Recognition of an Actinomycetota anti-sigma factor antagonist by an antibody Fv

The target, an anti-sigma factor antagonist: MPLTTTSTSTADSVVITLVGDLDAAGAPILADDVERALQRDVKRLVLDLNELNYLSSAGLRQLVYAQQKMNDDVQIVLVGANTRVAQTIRLVGFDQSVVMTDQLPE

The starting Fv: VH: QVQLVQSGAEVKKPGASVKVSCKASGYTFTSYYINWMRQAPGQGLEWMGWIRPANGETKYADKFQGRVTFTLDTSISTAYMELSRLRSDDTAVYYCARSAAPTTAFRYWGQGTLVTVSS VL: DVVMTQSPLSLPVTLGQPASISCRSSQSVQDFLGIGKLHWYLQKPGQSPQLLIYKASSRASGVPDRFSGSGSGTDFTLKISRVEAEDVGVYYCMQNLQLPATFGQGTKLEIK

Backbone model:
């Protein structure tokens, strides 16, 4: 299922909602969304994964690159990852560089 | 402006317990980790563990496992560190510090709390 | 536990001259993704530690560009290109890839 995204902003956060598969085809779509979010000087980048079905190695690499570009004080928050997606993130230890949760932050 | 303000200095006898508070302001308390460190007089820094205010999850350094407890009062954006069965070599300045994730750096630190353990 | 070894432990420096501090870890502090989880702090006299460098080479906000970090794996270096009076204090490296997080012994930088 091709990746589609939507973005919303709050005072200190950008929320990107991902629907479908984050794979090699989806990675550039997310990259563009992240670049726009970073121009806003946010404190948090929230990725809503509740409707994300699949995460490939290319998709994961994009999440890693997004985290690497951020100041130390900016969080990536991954919300609602399914069991398979969460396992992929934990397998490489990326869960130690982000915040994983079931609930969207305020 | 992010700020971590700790409770004041304490003097304790061996065998007692101490509870140090760390009140956070200027950010959403439940979004970030609180780490605890200590520094004995004239010595280096020692990590004691962290707590995740979002869900109460804790990690303790093995050296302190069984003697240290981290707790929270999220209604007042405050983290607590309690160290029990105190001995003289627990005399140190205790620090809280915020981190964005488990392996990120500690950007904001409290001012430190001197705990003196003497008979 | 990962042992962090700093060298030197005492560093007298003439104002305006460069300084270099080494930090070695007993095992790699570089994660599977190639990111060094190695951070540098300065504790000025009478103050709490302050973050200088995170992830081996990234300068924290507000830190002067005379500070730089480098290294990978087990060997890391903090450099100050021109030491100023305000740089006096104790420098610590820290790893938090492996629990427990561990600090080096500290390097005390003094103006001679």
């Amino acid at each position: 299922m091709p990746l589609t995204t939507t973005s919303t902003s709050t005072a200190d956060s950008v929320v990107i909602t991902l629907v479908g598969d984050l794979d090699a085809a989806g990675a550039p779509i997310l990259a563009d969304d992240v670049e726009r979010a970073l121009q806003r000087d946010v404190k948090r980048l929230v990725l809503d994964l509740n409707e994300l079905n699949y995460l490939s190695s290319a998709g994961l690499r994009q999440l890693v690159y997004a985290q690497q570009k951020m100041n130390d004080d900016v969080q990536i928050v991954l919300v609602g990852a399914n069991t398979r997606v969460a396992q992929t993130i934990r397998l490489v230890g990326f869960d130690q560089s982000v915040v994983m949760t079931d609930q969207l932050p305020e | 402006q992010v700020q971590l303000v700790q409770s004041g200095a304490e003097v304790k006898k061996p065998g007692a317990s101490v509870k140090v508070s760390c009140k956070a302001s200027g950010y959403t308390f439940t979004s970030y980790y609180i780490n605890w460190m200590r520094q004995a007089p004239g010595q280096g820094l020692e990590w004691m563990g962290w707590i995740r205010p979002a869900n109460g999850e804790t990690k303790y350094a093995d050296k302190f496992q069984g003697r240290v407890t981290f707790t929270l009062d999220t209604s007042i954006s405050t983290a607590y560190m309690e160290l029990s069965r105190l001995r003289s070599d627990d005399t140190a300045v205790y620090y809280c510090a915020r981190s964005a994730a488990p392996t990120t750096a500690f950007r904001y630190w409290g001012q430190g709390t001197l705990v003196t353990v003497s008979s | 536990d990962v042992v962090m070894t700093q060298s030197p432990l005492s560093l007298p420096v003439t104002l305006g001259q460069p300084a270099s501090i080494s930090c070695r870890s007993s095992q790699s502090v570089q994660d599977f993704l190639g990111i060094g989880k190695l951070h540098w702090y300065l504790q000025k006299p009478g103050q709490s530690p302050q973050l200088l460098i995170y992830k081996a080479s990234s300068r924290a906000s507000g830190v002067p560009d005379r500070f730089s970090g480098s290294g990978s794996g087990t060997d890391f270096t903090l450099k100050i290109s021109r030491v100023e009076a305000e740089d006096v204090g104790v420098y610590y490296c820290m790893q938090n890839l492996q629990l427990p997080a561990t600090f080096g012994q500290g390097t005390k930088l003094e103006i001679k």

The site comprises a target loop containing Asn71, Asp72 and Asp73, strand residues including Gln75 and Val99, and a helical surface bearing Val64, Val92, Phe94, Gln96 and Ser97. Binder residues are always marked heavy or light, and numbering is sequential along each chain rather than by an antibody scheme. All structures and outcomes here are computed predictions, untested by experiment. Each trial is compared with its parent, the best design up to that point.

1. Light leucine 33 to isoleucine, in CDR-L1, is predicted to rank level with the parent. Leucine rests against target Val64, Val92 and Phe94, whereas isoleucine, branched nearer the backbone, reaches only Val64. New contacts may compensate: light Phe32 meets target Leu60 and Val64, and light Tyr54 hydrogen-bonds to target Asn71. The parent stays.

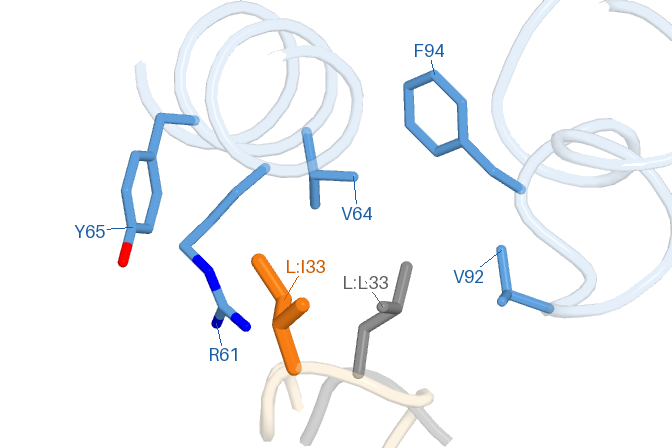
Light leucine 33 to isoleucine, with the old side chain gray, the new one orange, and target Arg61, Val64, Tyr65, Val92 and Phe94 blue. These views use one predicted model apiece and draw its polar contacts as dashes; the text goes by what most predictions agree on, which may be fewer bonds.

2. The heavy arginine 52 to aspartate variant, in CDR-H2, is a far weaker predicted binder than the parent. Arginine donates a hydrogen bond to the backbone of target Met100, which the short, negative aspartate cannot do. That loss is a plausible cause, but the variant cannot be placed reliably on the target. The mutation is dropped.

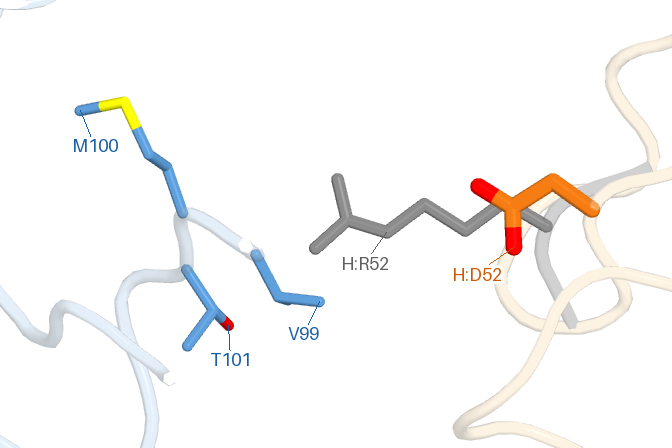
Heavy arginine 52 to aspartate, with target Val99, Met100 and Thr101.

3. With heavy tyrosine 32 to asparagine, in CDR-H1, predicted binding goes down. Tyrosine hydrogen-bonds to the backbone of target Asp73 and lies against Gln75, which the shorter asparagine only grazes. Heavy Ser31 also loses its bond to target Arg44. New hydrogen bonds from heavy Arg98 and Tyr108 to target Asp73 apparently fail to compensate, and tyrosine stays.

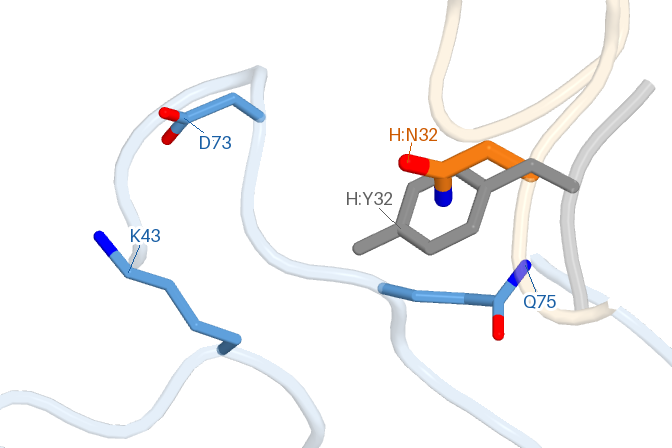
Heavy tyrosine 32 to asparagine, with target Lys43, Asp73 and Gln75.

4. Heavy tyrosine 32 to glycine, paired with light tyrosine 54 to leucine in the framework, registers a fall in predicted affinity. Glycine scarcely meets target Gln75, while leucine keeps target Asp72 but loses Asn71. Although hydrogen bonds form elsewhere, heavy Ser31 loses its bonds and heavy Arg98 its salt bridge to target Asp73. Trial 3 suggests that shortening heavy 32 contributes. Neither mutation is kept.

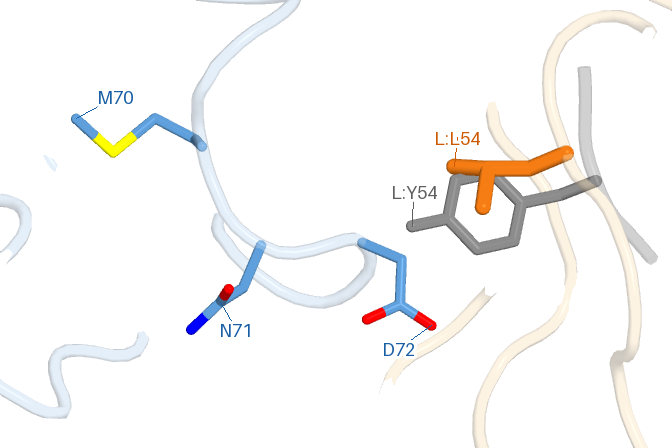
Light tyrosine 54 to leucine, with target Met70, Asn71 and Asp72.

5. Light phenylalanine 32 to tyrosine, in CDR-L1, is modelled as an affinity-neutral change. Either ring sits against target Val92, and the added hydroxyl finds no partner on the target, which may explain the tie. Phenylalanine remains.

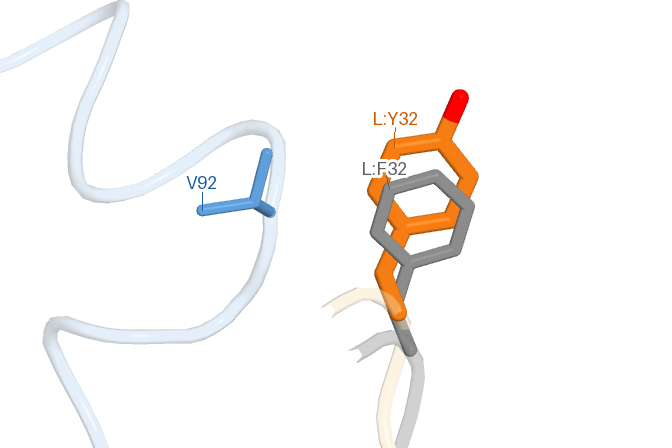
Light phenylalanine 32 to tyrosine, with target Val92.

6. Light lysine 37 to alanine, in CDR-L1, is predicted to rank below the parent. Lysine hydrogen-bonds to target Ser97, and a methyl group has neither the reach nor the donor to replace it. This explanation is tentative because the variant's modelled complex is uncertain. Lysine is retained.

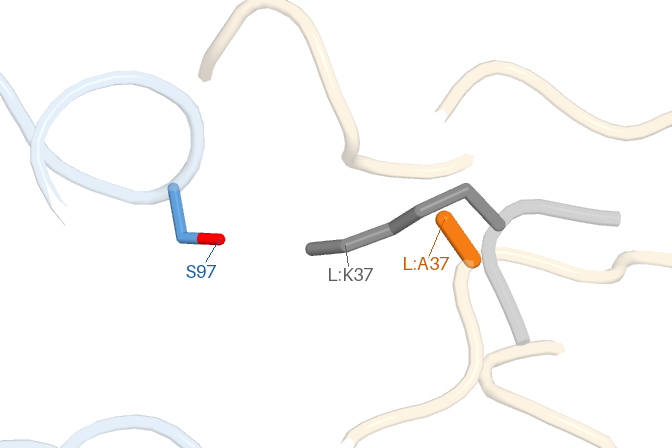
Light lysine 37 to alanine, with target Ser97.

7. The light tyrosine 54 to asparagine variant is expected to bind about as well as the parent. The ring's packing against target Asn71 and Asp72 dwindles to a glancing contact with Asp72, and heavy Tyr32 and Ala105 lose hydrogen bonds. However, target Asp72 gains a salt bridge with heavy Arg107 and contact with light Leu51, so neighbours seem able to fill in. The parent is unchanged.

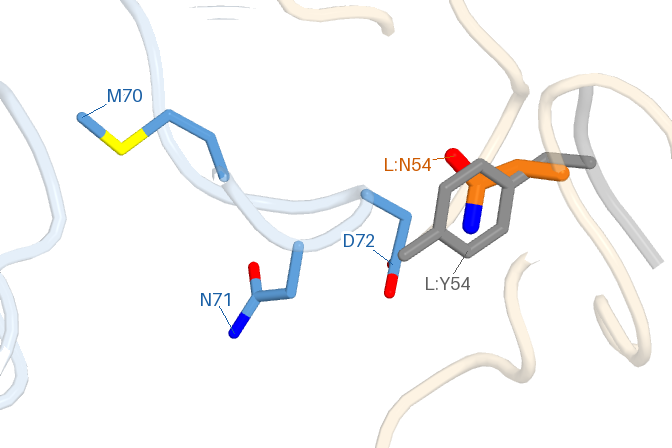
Light tyrosine 54 to asparagine, with target Met70, Asn71 and Asp72.

8. With heavy alanine 101 to leucine, in CDR-H3, and light leucine 33 to isoleucine, predicted binding drops sharply. In the parent, the alanine nestles against target Ser97 and Val98; the variant yields no dependable structure. Since the light mutation alone is about neutral in trial 1, crowding by the larger side chain at heavy 101 is the likelier cause. Both are discarded.

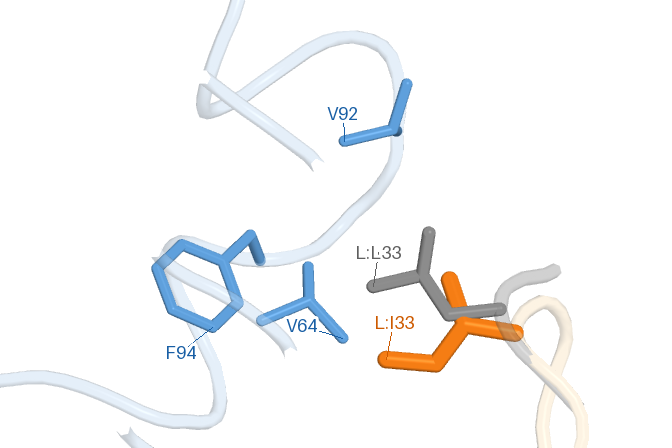
Light leucine 33 to isoleucine, with target Val64, Val92 and Phe94.

9. Heavy arginine 52 to leucine, together with heavy tyrosine 108 to arginine in CDR-H3, registers lower predicted affinity. Leucine gives up the bond to the backbone of target Met100 and only brushes Val99. The new arginine replaces packing against target Asp73 with a salt bridge. That charge pairing may not repay the lost contacts, though the two effects cannot be separated. The parent stands.

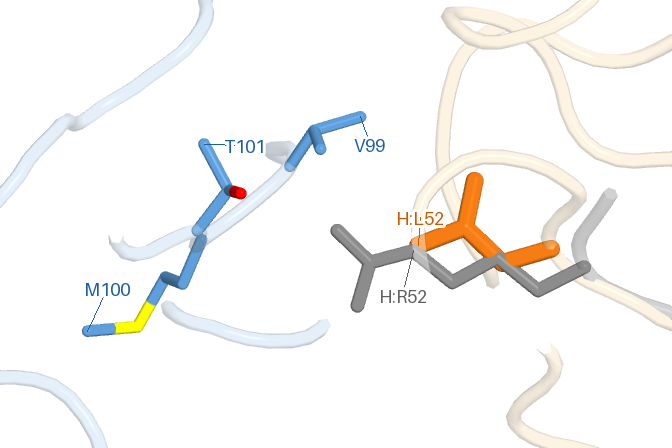
Heavy arginine 52 to leucine, with target Val99, Met100 and Thr101.

10. Heavy threonine 104 to lysine, in CDR-H3, plus light tyrosine 54 to lysine is modelled as a strongly affinity-reducing change. Both original residues lie against target Asp72, so positive charges might seem suitable, yet no reliable complex emerges. Two long, charged side chains may crowd or repel each other there. Neither is carried forward.

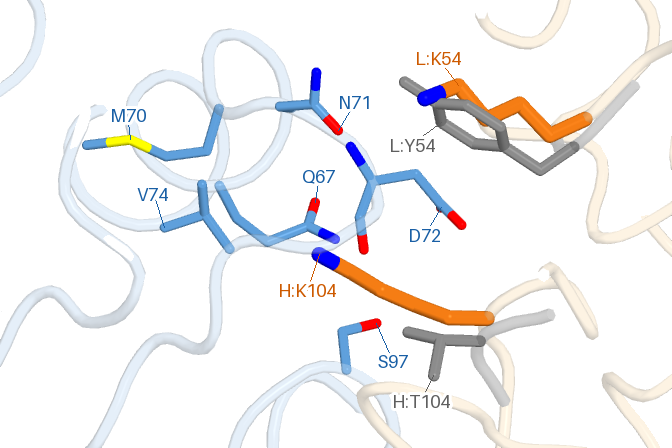
Light tyrosine 54 to lysine and heavy threonine 104 to lysine, with target Gln67, Asn71, Asp72 and Ser97.

11. Heavy tyrosine 32 to arginine with heavy arginine 52 to phenylalanine is predicted to rank above the parent. Heavy Arg32 preserves tyrosine's contacts and adds hydrogen bonds to target Gln75 and the backbone of Lys43, despite the like charge of target Arg44 nearby. Heavy Phe52 trades the bond to target Met100 for nonpolar contact with Val99. Either mutation could supply the gain, and both enter the new parent.

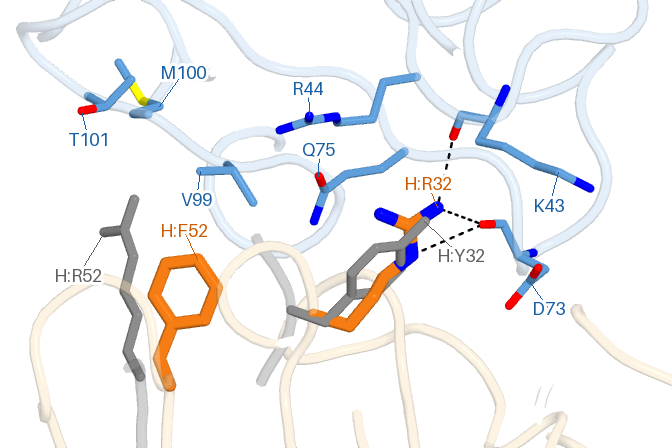
Heavy tyrosine 32 to arginine and heavy arginine 52 to phenylalanine, with target Lys43, Arg44, Asp73, Gln75, Val99 and Met100.

12. The variant combining heavy arginine 32 to glutamate and light tyrosine 54 to alanine is a much weaker predicted binder. Glutamate cannot donate arginine's hydrogen bonds and may be repelled by target Asp73, which it hardly contacts. Alanine only skims target Asp72, although heavy Arg107 forms a salt bridge there. The tolerance of a smaller light 54 in trial 7 points toward glutamate as the main cause, without isolating it. Both are dropped.

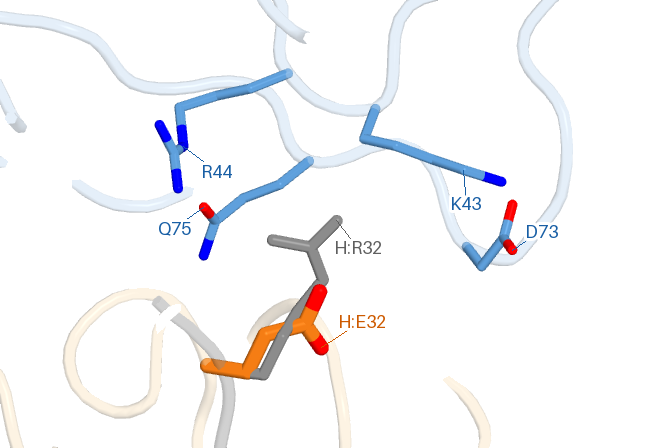
Heavy arginine 32 to glutamate, with target Lys43, Arg44, Asp73 and Gln75.

13. With heavy phenylalanine 52 to leucine and heavy threonine 104 to isoleucine, predicted binding declines. Leucine loses the contact with target Val99, while isoleucine still touches Asp72. Some contacts appear elsewhere, but light Leu33 parts from target Val92 and Phe94. As in trial 9, leucine may lack the reach needed at heavy 52, though it is never tested alone. The parent is kept.

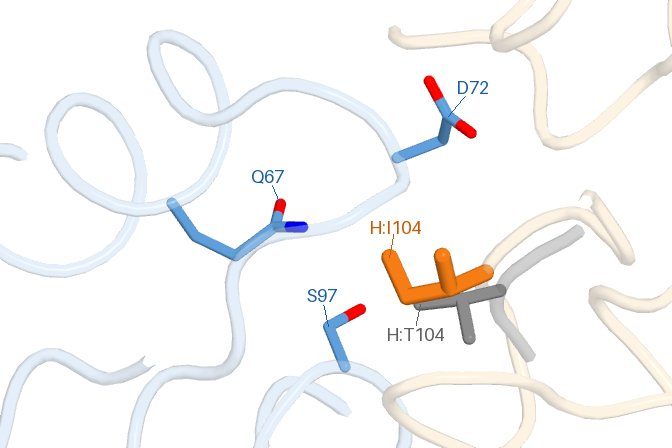
Heavy threonine 104 to isoleucine, with target Gln67, Asp72 and Ser97.

14. Heavy alanine 105 to serine, in CDR-H3, registers a rise in predicted affinity. The residue's backbone still hydrogen-bonds to target Asp72, and its new hydroxyl adds another bond where alanine offers only packing. A small donor beside a carboxylate probably accounts for the gain. Serine joins the parent.

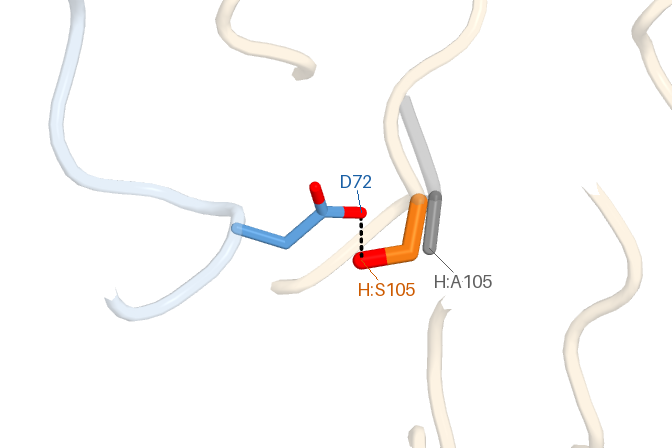
Heavy alanine 105 to serine, with target Asp72.

15. Heavy arginine 107 to threonine, in CDR-H3, plus light phenylalanine 32 to leucine is modelled as an affinity-enhancing change. The parent's arginine leans on target Asp73 without a salt bridge, whereas threonine fits against both Asp72 and Asp73 and hydrogen-bonds to the latter. Leucine preserves the contact with target Val92. The new contacts are threonine's, but neither mutation is isolated. Both are kept.

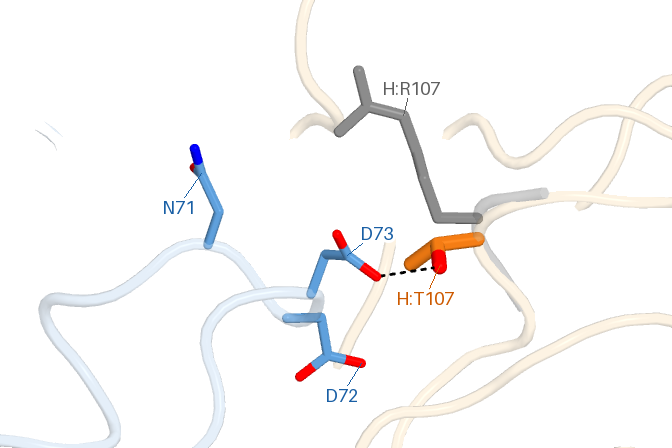
Heavy arginine 107 to threonine, with target Asn71, Asp72 and Asp73.

The best design overall comes from trial 15 and differs from the start by heavy Arg32, Phe52, Ser105 and Thr107 and light Leu32. It is predicted to bind far better than the starting Fv, and its interface is modelled with confidence.

Its sequence: VH: QVQLVQSGAEVKKPGASVKVSCKASGYTFTSRYINWMRQAPGQGLEWMGWIFPANGETKYADKFQGRVTFTLDTSISTAYMELSRLRSDDTAVYYCARSAAPTTSFTYWGQGTLVTVSS VL: DVVMTQSPLSLPVTLGQPASISCRSSQSVQDLLGIGKLHWYLQKPGQSPQLLIYKASSRASGVPDRFSGSGSGTDFTLKISRVEAEDVGVYYCMQNLQLPATFGQGTKLEIK

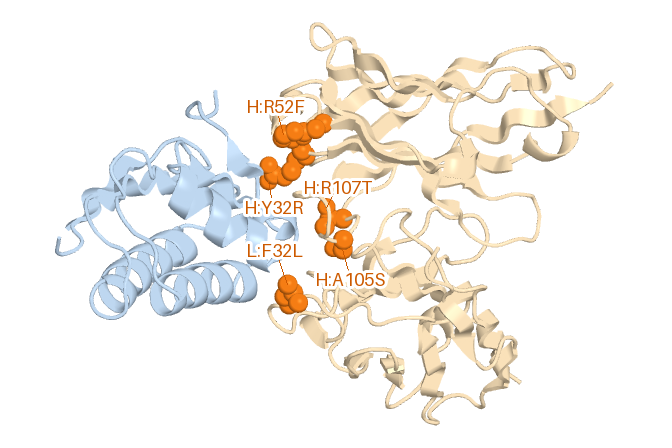
The whole final complex, with the target pale blue, the binder pale orange and the side chains that differ from the start as orange spheres.

The predictions favor hydrogen-bond donors of suitable length around target Asp72, Asp73 and Gln75: a long arginine at heavy 32 and small hydroxyl side chains at heavy 105 and 107, alongside the salt bridge from heavy Arg98. Near target Gln96, Ser97 and Val98, they favor a small residue at heavy 101 and lysine at light 37, with heavy Thr103 bonding to the target backbone. Nonpolar contact comes from phenylalanine at heavy 52 against target Val99, and from leucines at light 32 and 33 on the patch formed by target Val64, Val92 and Phe94. Light 32, 33 and 54 each tolerate some substitution. Of the retained mutations, only heavy Ser105 is assessed alone.

The predictions disfavor short side chains at heavy 32, acidic ones at heavy 32 or 52, and removal of the donor at light 37. Paired mutations also argue against leucine at heavy 52 and bulk at heavy 101. Simply adding positive charge beside the acidic loop, at heavy 104, heavy 108 or light 54, brings no predicted benefit in the combinations tried, so fit and hydrogen-bond geometry appear to matter more than charge alone.